# Side-chain substitutions in a minibinder for a Pseudanabaena RNA-binding protein

## The starting design on its target

The starting design is a 69-residue helical minibinder, modelled against a largely helical surface of an RNA-binding protein from Pseudanabaena. The target sequence may represent only one domain of that protein.

Target sequence: MEIASAGADWVKELLQLMGYTTSVQQVAAEAFSKTNHDAEETSQGASEGQSESQSKNQPENQPENPNYWLEINHADLQQSQIANIIGQDGSVIDAIQYLANVSLNHHVGSAMQAQSDDRDYHHDHRHGHSFYTVEINNYRSSHLASLQALTEQALQQVRDTGIEFVIKNLSAADRRYVHHLLDSCTDIENFSQGREPHRYLIVKLVTSNGKDLHTTDC

Starting design: QLSAAIIIVYLAYKFAKDDDDEELEELLKYFTLEQFKELIKEFKKDGTHDKKSFRKELKKYIKKYIKKN

Predicted starting complex, target first:
Amino acid sequence: MEIASAGADWVKELLQLMGYTTSVQQVAAEAFSKTNHDAEETSQGASEGQSESQSKNQPENQPENPNYWLEINHADLQQSQIANIIGQDGSVIDAIQYLANVSLNHHVGSAMQAQSDDRDYHHDHRHGHSFYTVEINNYRSSHLASLQALTEQALQQVRDTGIEFVIKNLSAADRRYVHHLLDSCTDIENFSQGREPHRYLIVKLVTSNGKDLHTTDC
Amino acid sequence: QLSAAIIIVYLAYKFAKDDDDEELEELLKYFTLEQFKELIKEFKKDGTHDKKSFRKELKKYIKKYIKKN
């Protein structure tokens, strides 16, 4: 069975059981990033930017955990069907993605372990797992773009007013992404406070006792 | 109108991730689309599902597959 299309076949079949007939394409994340490079240079997907540029400090001799995109073709689907596949706040597409990752990595990982057990004495192959991202109609790209826009808004207001900015209602993953976007700003402190589900992110200017405050750098 | 299949997918995800049901998460590694097809049939026969009943039925169906292997 062709591993290069196993994720696409799996998601397509699941969608058929849900009552949707459409095609699904499996694309390696590096290839998907390059075809969308103008839209994606803002580092919005967790997988695209890092696979192309950051791995140059780490030679590409460890690409045994490839990331794949499973793109659900929305052209033959009605808007109500697309909305149902996404679900409220992405709840359904996140569930599809979770199940795909659990199932595909178990079946694909088991096949690779069976092949490697005659030449491999390692007790653990968790490093051989692939991460699959399920996408439809740019849903995930649009979410990351919204987080980037929100972060830019927070930066602008903090720099303009000097008053800290509080961002509420972000998931832990969203807060990590916003923290990542802010890490390059030397004039900004950012940190999360509170407990789930009420945990929030604070953006504020670094105090002057930090000396050598550069105006720079984001 | 969400289909029974969508509801099953969503609830399986919620129990495994949000409720940290480690037994279910382990069982989902063996989950097949044939089991899902059968689970959809059972879900449609029962008009009402509470969370405990659904979680138990889902684990029961996945375990049947494992035992047949």

All structures and effects described here come from computation, and none has been measured in an experiment.

Helix 1 of the binder runs from the target's M18 past S91, V92 and A95 to Y98. Helix 2 lies against target residues Y98, L99, V102 and H106, while helix 3 covers a mostly hydrophobic patch formed by the target's W10, E13, L14 and L17. Each trial makes one or more substitutions in the running best, the most favorable design up to that point, and is compared with it.

## The helix 3 patch and the start of helix 1

Trial 1 combines L33→P with Y61→F, and the result is a much poorer predicted binder. In the starting design, L33 of helix 3 rests on the target's W10, E13, L14 and L17, whereas Y61 of helix 4 makes no lasting contact. The variant cannot be placed on the target with confidence. Proline removes much of leucine's hydrophobic reach and lacks the backbone NH used in helical hydrogen bonding, making it the likelier cause, although the substitutions are not tested apart.

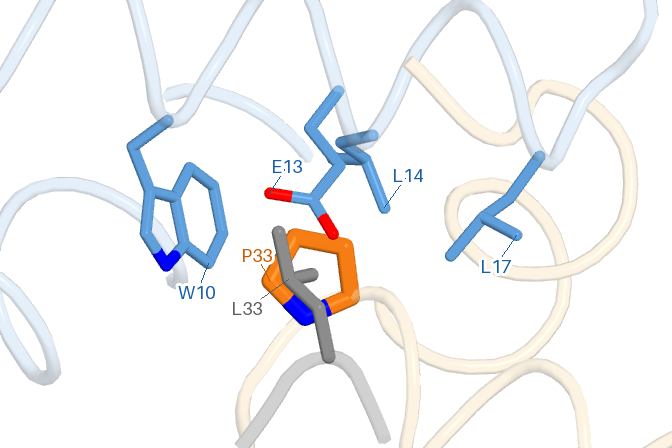
L33→P laid onto the earlier design's pose near target W10, E13, L14 and L17, with the old side chain gray, the new one orange and the target's residues blue. Throughout, dashed lines are the polar contacts of just the one model drawn; the discussion ignores those that don't recur across predictions.

Trial 2, with I6→L, L28→I and F36→R, gives a far poorer predicted binder. Before the change, I6 touches the target's M18, Y20 and V92, L28 its Y98 and L99, and F36 its L14 and L17. Afterwards no reliable arrangement emerges. Arginine would bring a charge against the target's leucines, and exchanging leucine and isoleucine moves a branch point, so any of these could disturb the fit.

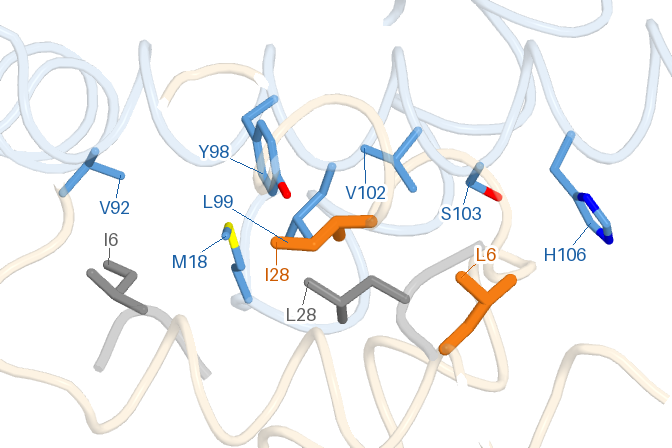
I6→L and L28→I on the earlier design's pose, with target M18, V92, Y98 and L99.

In trial 3, I6→T alone yields a better predicted binder and becomes the running best. Threonine keeps isoleucine's contacts with the target's M18 and V92 but no longer reaches Y20. A smaller, partly polar side chain may suit this end of the interface, though no new hydrogen bond appears and the contacts do not account for the gain.

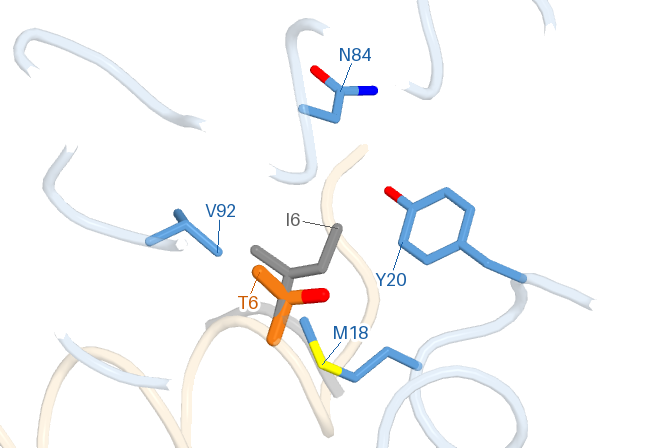
I6→T among target M18, Y20, N84 and V92.

Trial 4 introduces T6→F, K17→M and L33→K, producing a much poorer predicted binder. The original residues meet the target's M18 and V92 (T6), Y98 (K17) and W10, E13, L14 and L17 (L33), but the variant has no dependable position. Lysine at 33 could in principle pair with target E13, yet it would also put a charge on a largely nonpolar patch. Crowding by phenylalanine at 6 is another possibility.

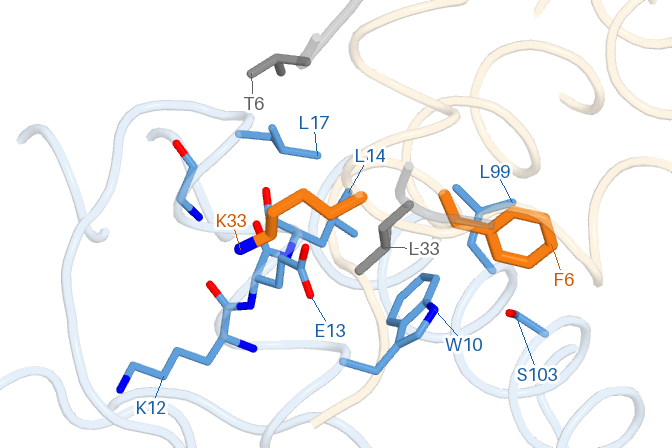
L33→K and T6→F laid onto the earlier design's pose, with target residues including W10, E13, L14 and L17.

## Helix 2, its adjoining loop and the face of helix 1

A far poorer predicted binder results from K29→T, F31→L and F36→I in trial 5. In the running best, K29 lies along the target's V102 and H106, the loop residue F31 grazes S103 and H107, and F36 covers L14 and L17. The variant's placement is uncertain. Threonine and isoleucine are shorter than the residues they replace and branch close to the backbone, so they may fail to span the gap to the target.

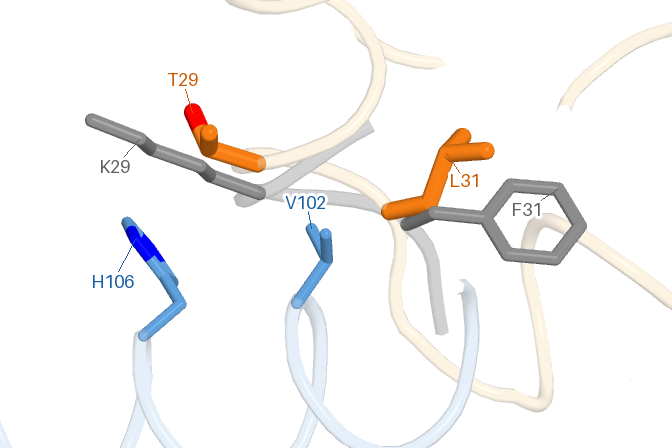
K29→T and F31→L, shown with target V102 and H106.

Trial 6 makes only T6→V, and it is a much poorer predicted binder. T6 sits against the target's M18 and V92, whereas the valine variant is not confidently docked. Valine has almost the same shape, with a methyl in place of the hydroxyl, which suggests that polarity helps here. However, the equally nonpolar isoleucine does support a defined complex in the starting design, so the size of the loss remains unexplained.

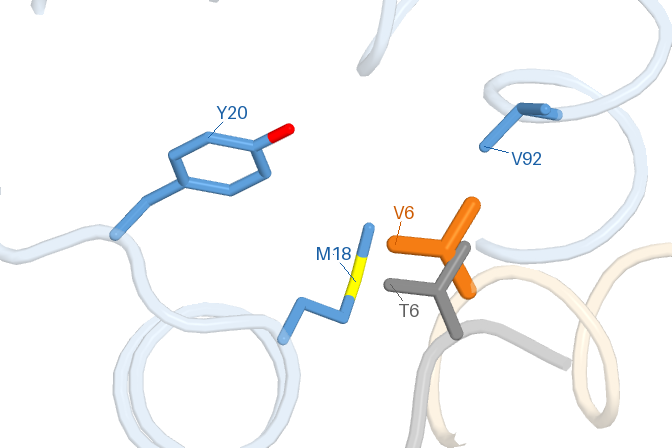
T6→V beside target M18, Y20 and V92.

With Y13→R in trial 7, the design becomes a far poorer predicted binder. The binder's tyrosine lies across the target's D94, A95 and Y98, and with arginine no trustworthy complex is found. Although arginine could form a salt bridge with D94, the site appears to favor a flat, rigid ring over a flexible charged chain. Here the loss belongs to a single substitution.

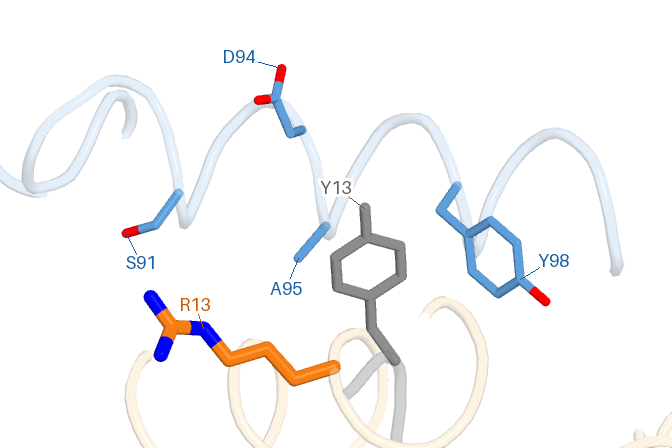
Y13→R with target S91, D94, A95 and Y98.

Trial 8 pairs K29→F with K37→N and also gives a much poorer predicted binder. Both lysines serve as packing residues, K29 against the target's V102 and H106 and K37 against its L17, and the variant lacks a well-defined placement. Lysine's hydrocarbon stem can cover a nonpolar surface while its charge stays in water, which neither a rigid ring nor a short amide is likely to reproduce.

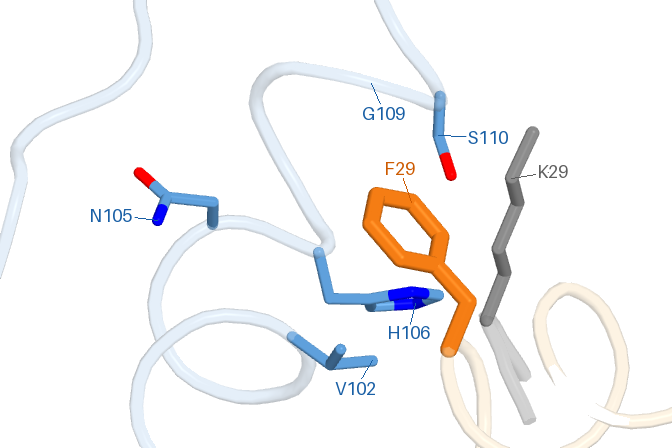
K29→F near target V102, N105 and H106.

## The middle of helix 1

The combination of V9→W, Y10→A and Y13→M in trial 9 is a far poorer predicted binder. Beforehand, V9 fits against the target's A95 and L99, Y10 against S91, and Y13 against D94, A95 and Y98. The variant cannot be positioned reliably. Tryptophan is probably too large for the space at 9, but the simultaneous loss of both tyrosine rings could also be responsible.

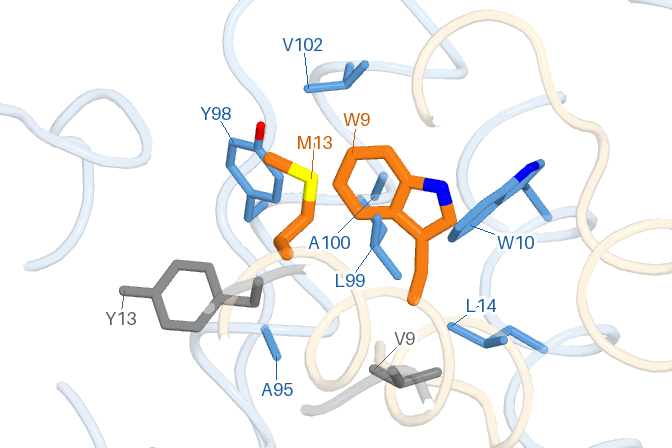
V9→W and Y13→M on the earlier design's pose, with target residues including A95, Y98 and L99.

Trial 10 makes V9→A and Y10→Q, giving a better predicted binder that is carried forward. Where valine sits firmly on the target's A95 and L99, alanine only brushes them and M18. Where tyrosine merely leans on target S91, glutamine hydrogen-bonds to it and also contacts V92. The binder's S3 additionally comes to rest on target M18. Less bulk may let helix 1 settle while the amide satisfies the serine hydroxyl, though the credit cannot be divided.

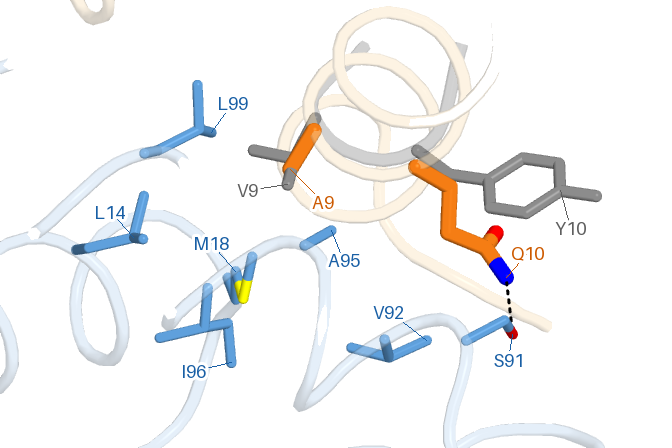
V9→A and Y10→Q with target M18, S91, V92, A95 and L99.

Q10→T and Y13→I, in trial 11, make a much poorer predicted binder. They replace the glutamine bonded to target S91 and the ring covering target D94, A95 and Y98, and no convincing complex remains. Threonine can form hydrogen bonds but may be too short to reach the serine. The result also fits a need for a ring at 13, without isolating it.

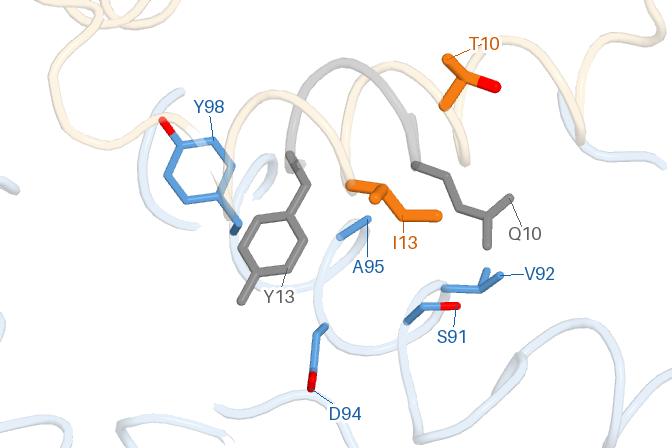
Y13→I and Q10→T laid onto the earlier design's pose near target S91, V92, D94, A95 and Y98.

## Around the target's Y98 and L17

Trial 12 brings together A9→Y, K17→R and I40→V, and the variant is a far poorer predicted binder. In the running best, A9 lightly touches the target's M18, A95 and L99, K17 lies on Y98, and I40 of helix 3 meets L17. The variant's position is unresolved. The other changes are conservative, so tyrosine at 9 is the main suspect, plausibly crowding the target much as tryptophan would.

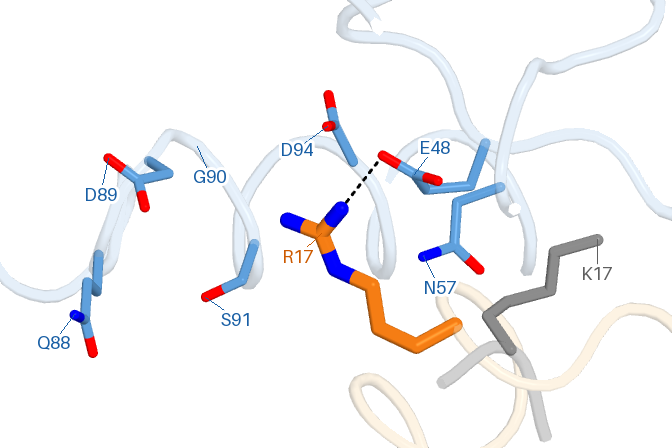
K17→R with target residues including Q88, D89, S91 and D94.

Trial 13, comprising E25→H, F31→L and I40→V, is a better predicted binder and takes over as the running best. In helix 2, E25 only skims the target's Y98, whereas histidine both stacks up against it and forms a hydrogen bond. Meanwhile, position 31 trades a backbone hydrogen bond with target S103 for a faint contact, position 40 loses touch with target L17, and the binder's E34 sits near the like-charged target E13. Histidine, offering both a ring and polar nitrogens, is the likeliest source of the gain. F31→L and I40→V are tolerated here, which suggests that their companions cause the losses in trials 5 and 12.

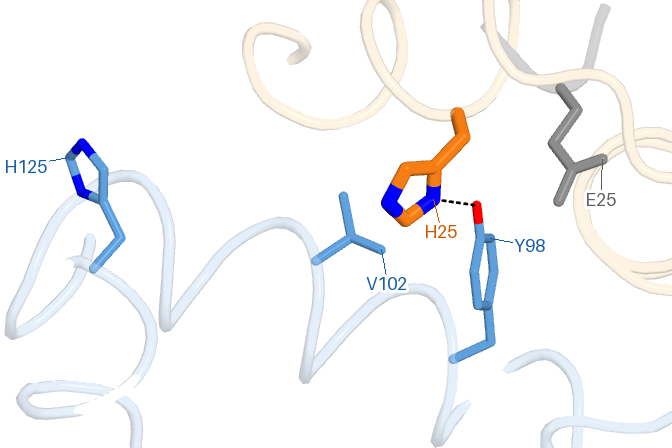
E25→H with target Y98, V102 and H125.

## The helix 3 patch and the periphery

In trial 14, T6→Y with L33→T gives a much poorer predicted binder. At this stage T6 contacts the target's V92 and L33 its W10, E13 and L14, but the variant has no secure placement. Tyrosine may overfill the first site, and threonine may leave the second poorly covered.

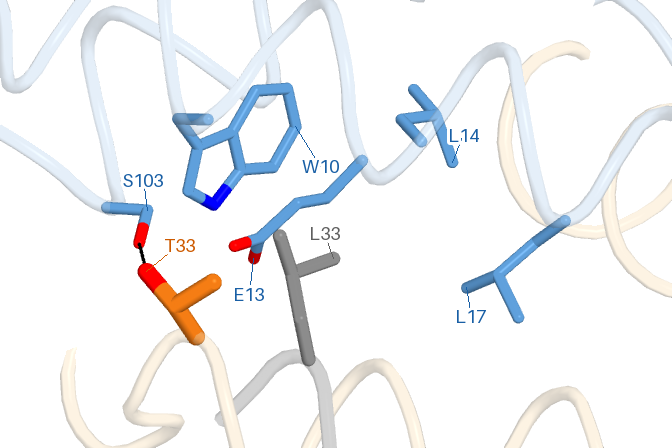
L33→T near target W10, E13, L14, L17 and S103.

Trial 15 combines K29→N with L33→F and is a poorer predicted binder, although it keeps a defined complex. Phenylalanine meets the target's W10, E13 and L14 just as leucine does, consistent with a preference for hydrophobic bulk at 33. Asparagine retains target V102 but loses lysine's packing on H106, and the backbone hydrogen bond shifts from target H107 to H106. The shorter side chain may explain the decline, though an imperfect fit of phenylalanine is not excluded.

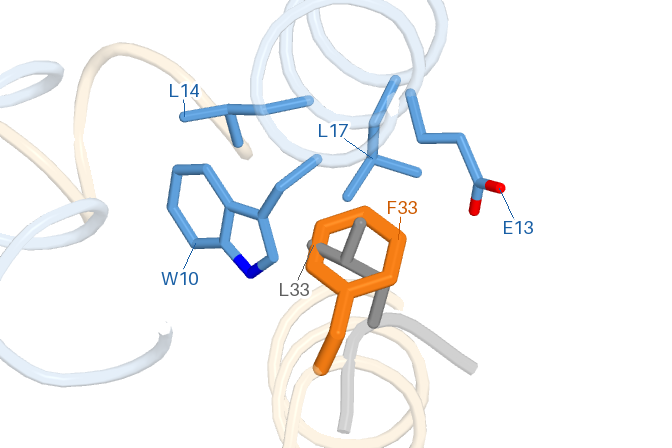
L33→F against target W10, E13, L14 and L17.

K64→R, in trial 16, leaves an essentially equivalent predicted binder and is not kept. Neither residue at this helix 4 position engages the target, and the charge is conserved. The close approach of binder E34 to target E13 disappears without evident benefit.

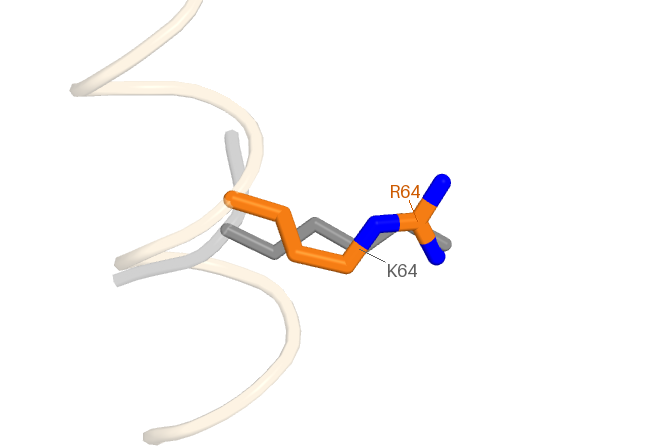
K64→R, with no target residue near enough to be drawn.

Trial 17 makes E34→K, which gives a comparable predicted binder and is likewise not kept. The charge reversal removes the like-charge pairing with target E13, but lysine forms no persistent contact in its place. Any repulsion there seems to cost little, perhaps because water screens it.

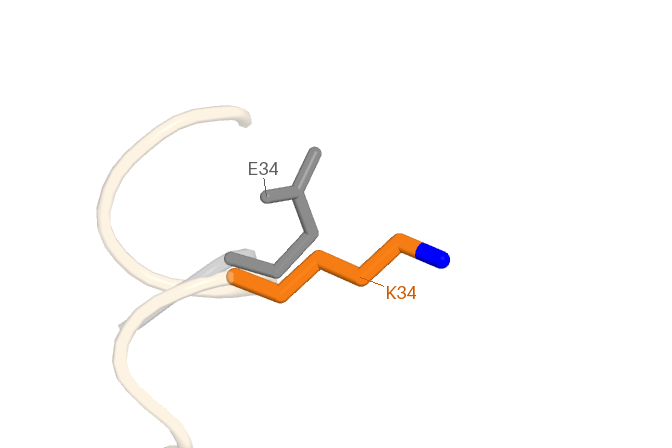
E34→K, with no target residue within drawing range.

## What the target asks of a binder

The best design overall is that of trial 13, which carries I6→T, V9→A, Y10→Q, E25→H, F31→L and I40→V. It is a far better predicted binder than the starting design, and its interface is modelled with confidence.

Final design: QLSAATIIAQLAYKFAKDDDDEELHELLKYLTLEQFKELVKEFKKDGTHDKKSFRKELKKYIKKYIKKN

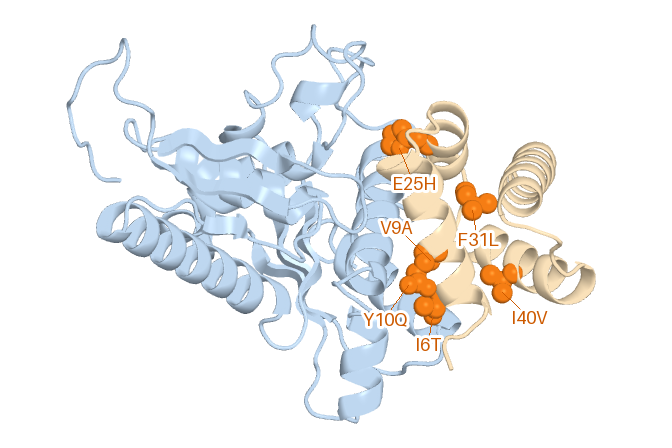
The whole final complex, with the target pale blue, the binder pale orange and the side chains that differ from the start as orange spheres.

Along helix 1, the predictions favor threonine at 6 beside the target's V92, a small residue at 9, and glutamine at 10 to hydrogen-bond with target S91. The target's Y98 is a focus of the interface, surrounded by the binder's Y13, A16, K17, H25 and L28, with tyrosine favored at 13 and histidine at 25. The best design also keeps the long stem of K29 on target V102 and H106. In helix 3, its hydrophobic L33 and F36 and the stem of K37 cover the patch formed by target W10, L14 and L17.

The clearest things to avoid, according to the predictions, are valine at 6 and arginine at 13, each tested alone. Combined substitutions argue more tentatively against large rings at 6 and 9, the loss of lysine at 29, and proline, polar or charged residues on the hydrophobic face of helix 3. The changes tried at 34 and 64 make little predicted difference.